Substitutions in a minibinder against a putative Rieske-type ferredoxin

The target was a putative Rieske-type ferredoxin from Methanosarcinales.

Target sequence: MAEYTELCSTEDVPEGEMRSFTTGNNEILVVNLKGEFYALDAICNHMGGKLVKGRLKDNLVICPVHRCRYDVTSGKVKRGAGFLVESFSGKCGDQKAYEVKVEDGKVYVKI

Starting binder sequence: GEFAEEVASMPEPDTELGIMEYEFEVFRIYARVRRRRGLPVPAKHLDAQREFAERYLAARRAA

In silico complex, binder last:
Amino acid sequence: MAEYTELCSTEDVPEGEMRSFTTGNNEILVVNLKGEFYALDAICNHMGGKLVKGRLKDNLVICPVHRCRYDVTSGKVKRGAGFLVESFSGKCGDQKAYEVKVEDGKVYVKI
Amino acid sequence: GEFAEEVASMPEPDTELGIMEYEFEVFRIYARVRRRRGLPVPAKHLDAQREFAERYLAARRAA
């Protein structure tokens, strides 16, 4: 059964920004969009890029390595790495998304 | 890893041609890492690079 784990305070992730946090063997990206908090695996499933070093555009996080784009609300891949890059590295899959709970100014994720 | 860190330091492209040029640079880094490890680049990856180069030149002429 999955359990909620505290990652940070809401103050640690300003509106329109993203930060990564480590808990156990998980590195998790927390994104604040208009006061709503979302969480994805922080390491891009494609080639190991750190999503926190990429860009956030609307509800998409863009990996800095190969420009895979993931919907932060669901983890679904919206744009892959491109023809040439995929020929030797494979396709981007969906990024794992976590259920998020905010209580008493703290951000929890269900792992 | 080392490969992902090198690629992450590159400027972000914002045009379709720029995105294609970025893919060539990623391939170049991939090939360099394999050479340093004494490994050949598989022929099918080199074939893909050549096909992509033809696509890029066509796109550049249309731009």

All structures and outcomes described here were computed, not measured.

The first candidate carried Phe3Leu in the binder's first helix, where phenylalanine rested against target His66. The modelled complex was likely no tighter or looser than the starting one. Leucine only grazed target His66 and Phe88, suggesting that the ring contributed little. The starting sequence remained the working design.

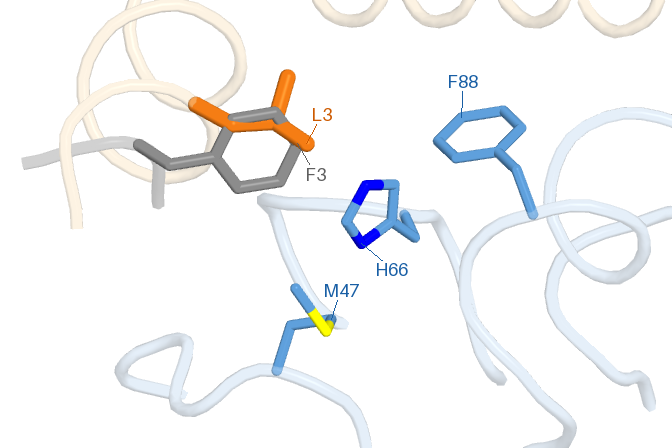
Phe3Leu, with the old side chain in gray, the new one in orange, and target Met47, His66 and Phe88 in blue. Throughout, dashed lines are the polar contacts of just the one model drawn; some don't hold up in repeat predictions, and the text doesn't count them.

Glu12Gln + Phe24Tyr + Tyr30Met altered a loop glutamate that touched target Arg67 and formed a salt bridge with target Arg55, plus second-helix rings lying against target Leu84 and Phe88, respectively. The prediction suggested poorer binding. The candidate could not be placed reliably on the target, so its contacts offered no explanation.

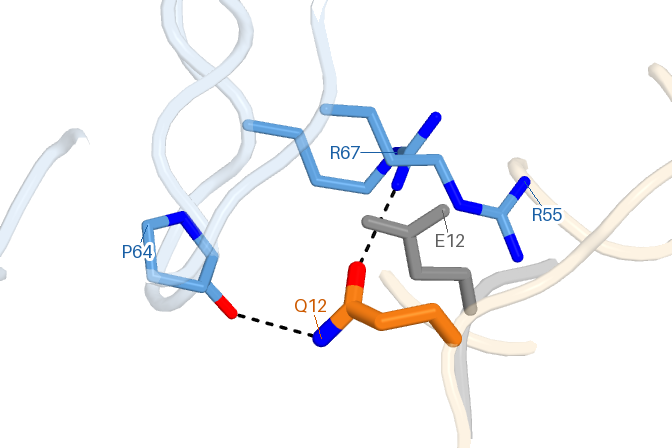
Glu12Gln with target Arg55, Pro64 and Arg67.

Next came Glu23Val + Ala48Lys + Phe52Tyr. Binder Glu23, in the second helix, hydrogen-bonded to the backbone of target Phe83, Leu84 and Val85. In the third helix, Ala48 skimmed the target and Phe52 pressed against target Phe83 and Leu84. When these substitutions were introduced, predicted binding declined sharply. No dependable pose emerged. Valine's side chain cannot form hydrogen bonds, a plausible cause that this combination did not isolate.

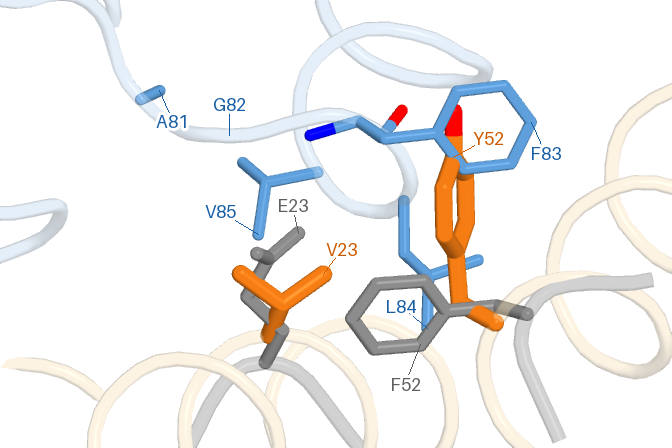
Glu23Val and Phe52Tyr, overlaid on the earlier design's pose, with target Ala81 through Val85.

Met10Tyr replaced a binder loop residue that brushed target Arg67. The variant's affinity was estimated to be close to that of the working design. Tyr10 made a backbone hydrogen bond to that arginine, but its ring apparently added nothing useful.

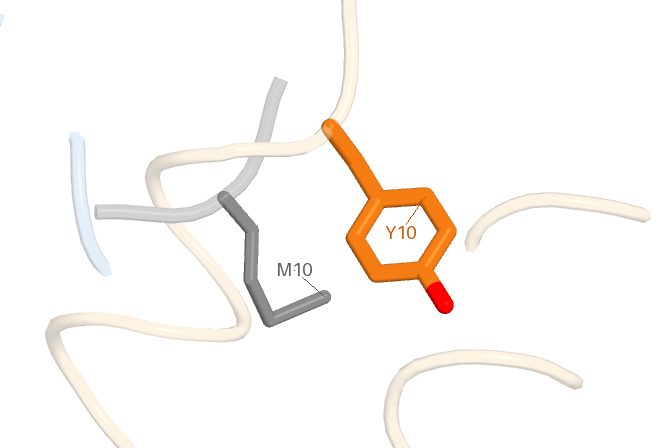
Met10Tyr, with no target residue near enough to draw.

Pro11Asp + Phe52Tyr changed a loop proline whose backbone hydrogen-bonded to target Arg67, and the ring against target Phe83 and Leu84. On this prediction, binding would be about the same. Binder Asp11 lost the hydrogen bond while Tyr52 kept the packing, suggesting that either aromatic ring could serve there.

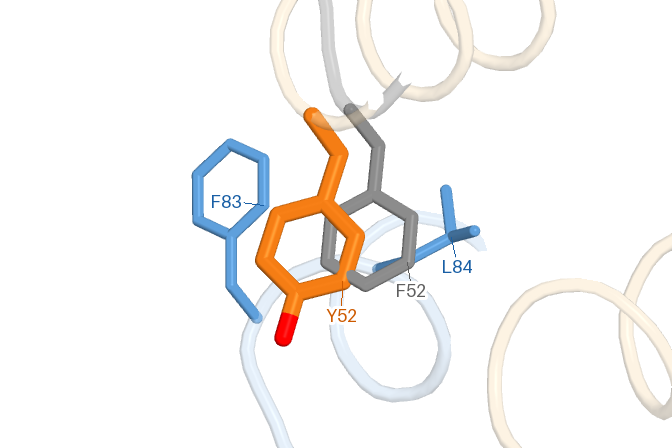
Phe52Tyr with target Phe83 and Leu84.

Val26Ile + Arg55Leu altered the binder's second helix where it met target Val85, and its third where it met target Phe83. Modelled binding held. Binder Ile26 additionally reached target His66, and binder Glu12 gained a salt bridge with target Arg67, but Leu55 made no lasting contact. These changes may have been minor or may have cancelled.

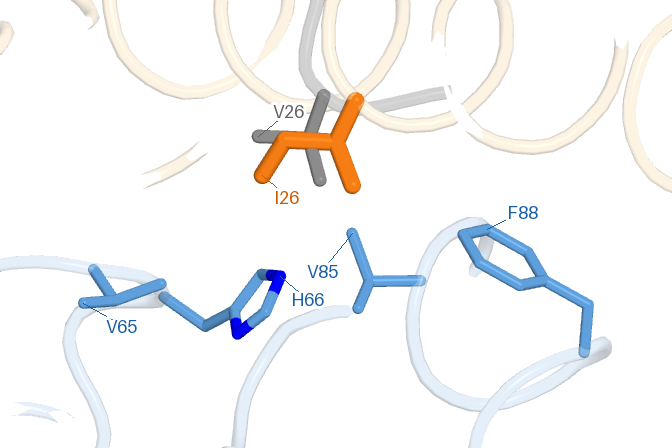
Val26Ile with target Val65, His66, Val85 and Phe88.

Phe52Arg put a charged side chain in place of the ring against target Phe83 and Leu84. The predicted complex was likely looser than with the working design. Its pose was uncertain, but since tyrosine had been tolerated, this nonpolar patch probably suited a ring better than a charge that prefers water.

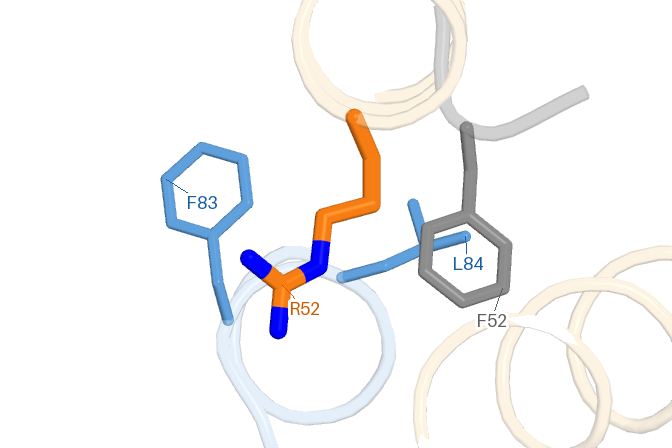
Phe52Arg with target Phe83 and Leu84.

Glu23Leu + Arg55Leu replaced the glutamate bonded to the backbone of target residues 83 to 85, and the binder arginine touching target Phe83. Scoring suggested much poorer binding, with no trustworthy pose. Arg55Leu had been tolerated alongside Val26Ile, so suspicion fell on Glu23Leu. A carboxylate can cap the exposed backbone NH groups at the start of a helix, as Glu23 probably did for the target, whereas leucine and valine cannot.

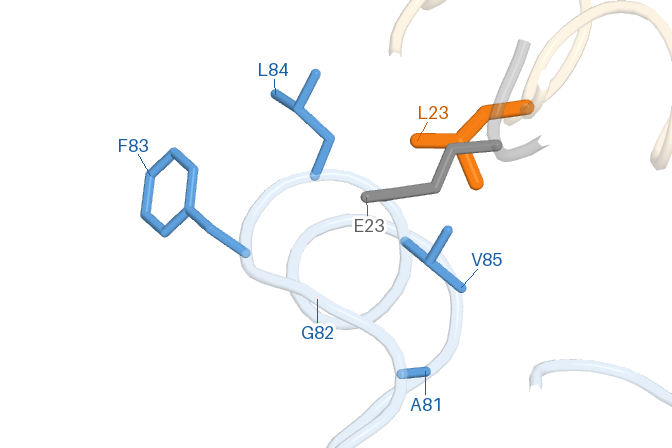
Glu23Leu with target Ala81 through Val85.

Glu12Asn + Phe52Tyr changed the glutamate paired with target Arg55 and the ring against target Phe83 and Leu84. With both introduced, computed binding held steady. Binder Tyr52 kept its contacts, and Asn12 still lay against target Arg55 and Arg67 without the salt bridge, which therefore seemed dispensable.

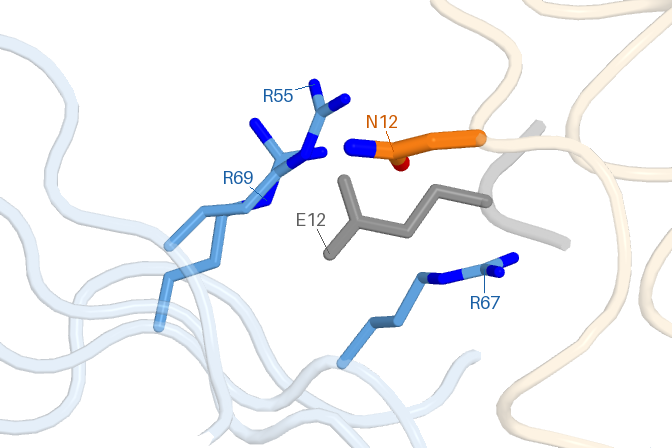
Glu12Asn with target Arg55, Arg67 and Arg69.

Val7Ala + Asp14Tyr + Ile19Asp followed. Binder Val7 touched target Val65, loop residue Asp14 had no stable contact, and second-helix Ile19 just reached target Arg79. Affinity was estimated to be higher than that of the working design. Ala7 kept its contact, and Tyr14 lay against target Arg55, Ile62 and Arg67. Asp19 formed salt bridges with target Arg67, Arg69 and Arg79, while binder Glu16 lost its bridge to Arg79. Both the added packing and the acid amid arginines plausibly helped, though neither was tested alone. This candidate became the working design.

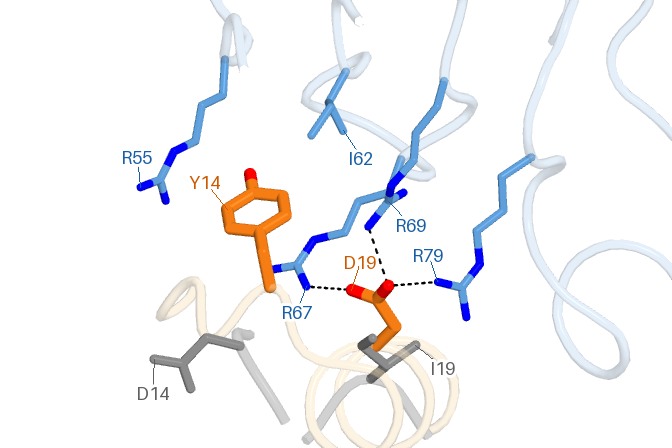
Ile19Asp and Asp14Tyr with target Arg55, Ile62, Arg67, Arg69 and Arg79.

In Ala8Met + Tyr22Asn + Ala48Leu, the original alanines only skimmed the target, whereas second-helix Tyr22 hydrogen-bonded to the backbone of target Pro64 and Val65 and leaned on target Arg67. On this prediction, binding would be weaker. Met8 reached target Lys50 and Leu48 met target Phe83, but Asn22 kept only the arginine contact, and binder Phe24 left target Leu84. Asparagine was probably too short to make the hydrogen bonds, although the other substitutions may have contributed.

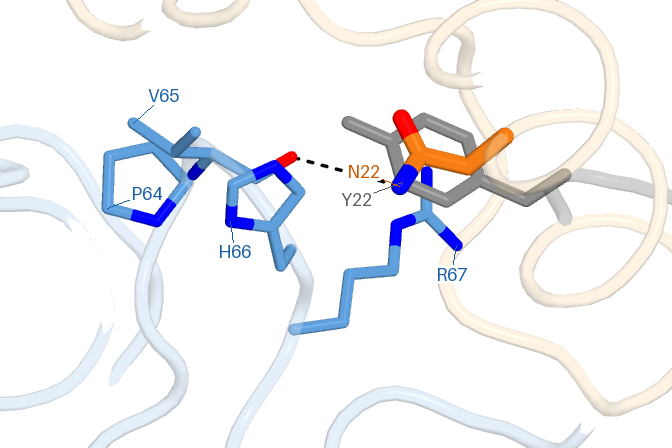
Tyr22Asn with target Pro64, Val65, His66 and Arg67.

Pro11Asp was then tried alone, replacing the proline whose backbone bonded to target Arg67. Predicted binding improved, and the substitution was kept. Asp11 scarcely touched that arginine, but the backbone of binder Glu12 took up a hydrogen bond to it. A more flexible, more acidic loop may have suited this basic surface. The earlier neutral result, with Phe52Tyr in the starting sequence, suggested that the benefit depended on context.

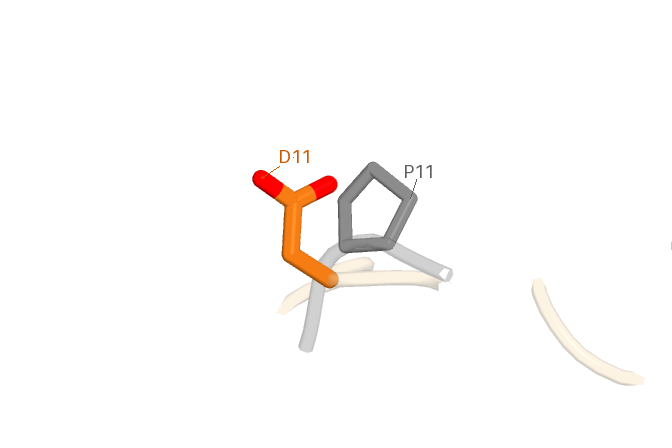
Pro11Asp, with no target residue near enough to draw.

Val41Ile changed a residue in the loop between the binder's second and third helices that had no persistent target contact. The modelled complex was likely no different in strength. Isoleucine also stayed clear of the target, which probably explained the result, and valine was retained.

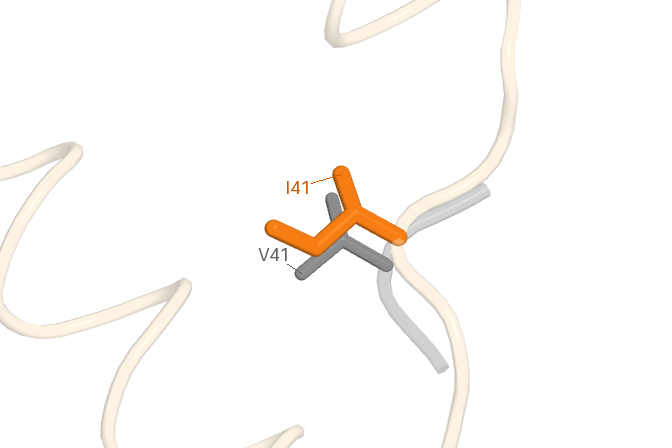
Val41Ile, with no target residue within drawing range.

Val33Ser + Gln49Arg altered a second-helix residue with no regular target contact and a third-helix residue touching target Leu84. The calculation suggested better binding, and both were carried forward. Ser33 remained out of contact and Arg49 still met that leucine, while binder Glu23 gained a salt bridge with target Arg79. The local contacts did not explain the gain, which may have been indirect.

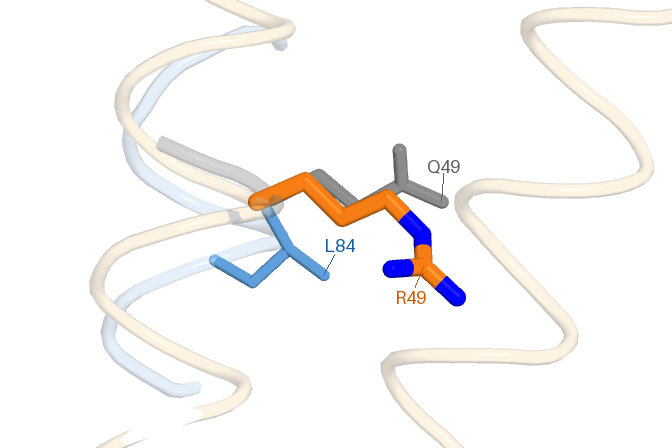
Gln49Arg with target Leu84.

Tyr30Met + Arg49Glu replaced side chains resting on target Phe88 and Leu84, respectively. When the pair was introduced, predicted binding fell steeply. Met30 still met target Phe88, now joined by binder Ala31 and Arg34, but Glu49 hardly reached target Leu84. Binder Glu12 and Pro13 lost their backbone bonds to target Arg67, and Glu23 lost its bridge to target Arg79. Such distant losses suggested a shift of the whole binder, which either substitution could have caused.

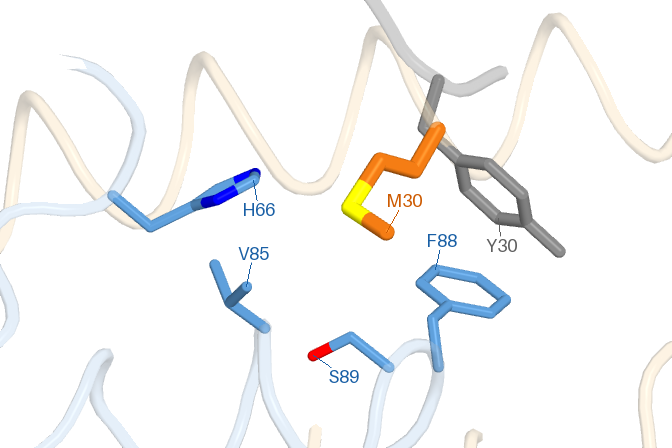
Tyr30Met with target His66, Val85, Phe88 and Ser89.

Pro13Asp + Tyr14Glu + Asp19Trp changed the proline whose backbone bonded to target Arg67, the ring against target Arg55, Ile62 and Arg67, and the acid bridging target Arg67, Arg69 and Arg79. Affinity was estimated to be far lower than that of the working design. Binder Asp13 and Glu14 made only glancing contacts, and Trp19 lay against target Arg67, Arg79 and Ala81 without salt bridges. Binder Glu16 regained its bridge to target Arg79 as Glu23 lost its own. Nearby acids apparently could not replace precisely positioned charge and packing.

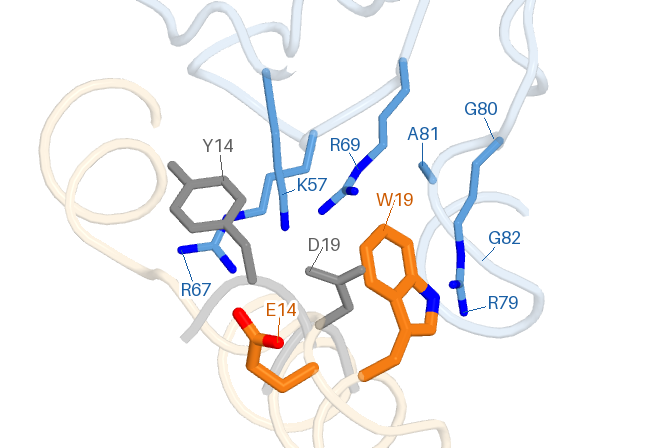
Asp19Trp and Tyr14Glu with target Lys57, Arg67, Arg69 and Arg79 through Gly82.

Glu23Asp + Tyr30Phe shortened the acid that engaged target Arg79 and the backbone of target residues 83 to 85, and removed the hydroxyl from the ring against target Phe88. On this prediction, binding would be much weaker. Asp23 kept the backbone bonds but lost the salt bridge and its packing against target Val85. Phe30 kept its contact, yet binder Val26, His45 and Arg49 lost interactions with target Phe88, Ser87 and Leu84, respectively. The shorter acid may have pulled the helices out of position, though the missing hydroxyl could also have mattered.

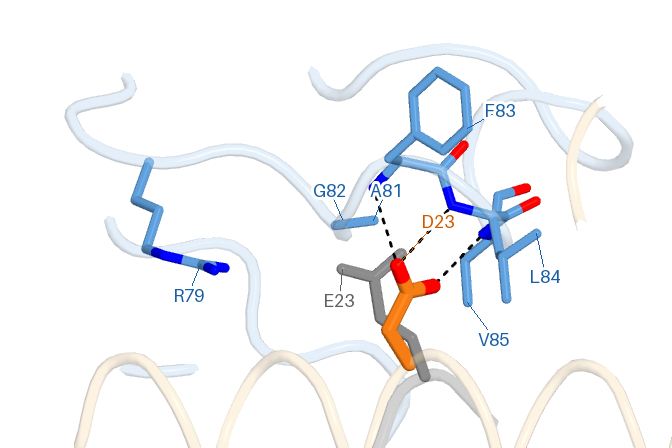
Glu23Asp with target Arg79 and Ala81 through Val85.

The best design overall carried Val7Ala + Pro11Asp + Asp14Tyr + Ile19Asp + Val33Ser + Gln49Arg. It was predicted to bind far better than the start, with a confidently modelled interface.

Final binder sequence: GEFAEEAASMDEPYTELGDMEYEFEVFRIYARSRRRRGLPVPAKHLDARREFAERYLAARRAA

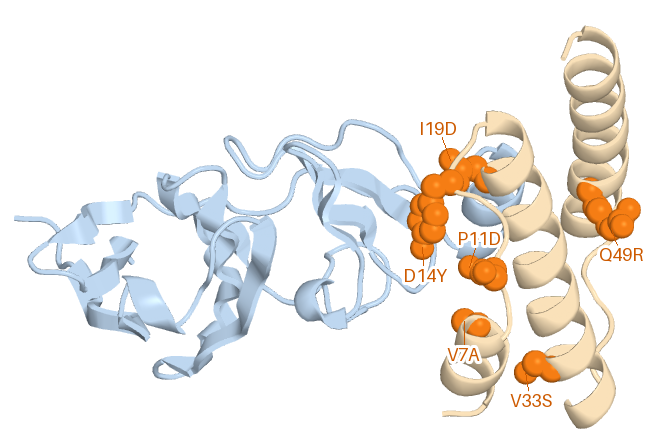
The whole final complex, with the target in pale blue, the binder in pale orange, and side chains differing from the start as orange spheres.

The predictions favored a binder that engaged both the target's arginine-rich surface and its nonpolar helix. At the arginines, they favored aspartate at binder position 19 together with tyrosine at 14, and a loop with aspartate at 11 whose backbone at 12 and 13 bonded to target Arg67. Tyrosine at binder position 22 reached the backbone of target Pro64 and Val65.

At the helix, they favored glutamate at binder position 23, long enough to bond to the backbone while pairing with target Arg79. Binder Phe27, Tyr30 and an aromatic ring at 52 covered target Phe83, Leu84 and Phe88, supported by binder Val26, His45 and Arg49. The predictions disfavored arginine at binder position 52 and every candidate that replaced Glu23, Tyr22, Tyr30, or Tyr14 and Asp19, although those replacements were only tested in combinations.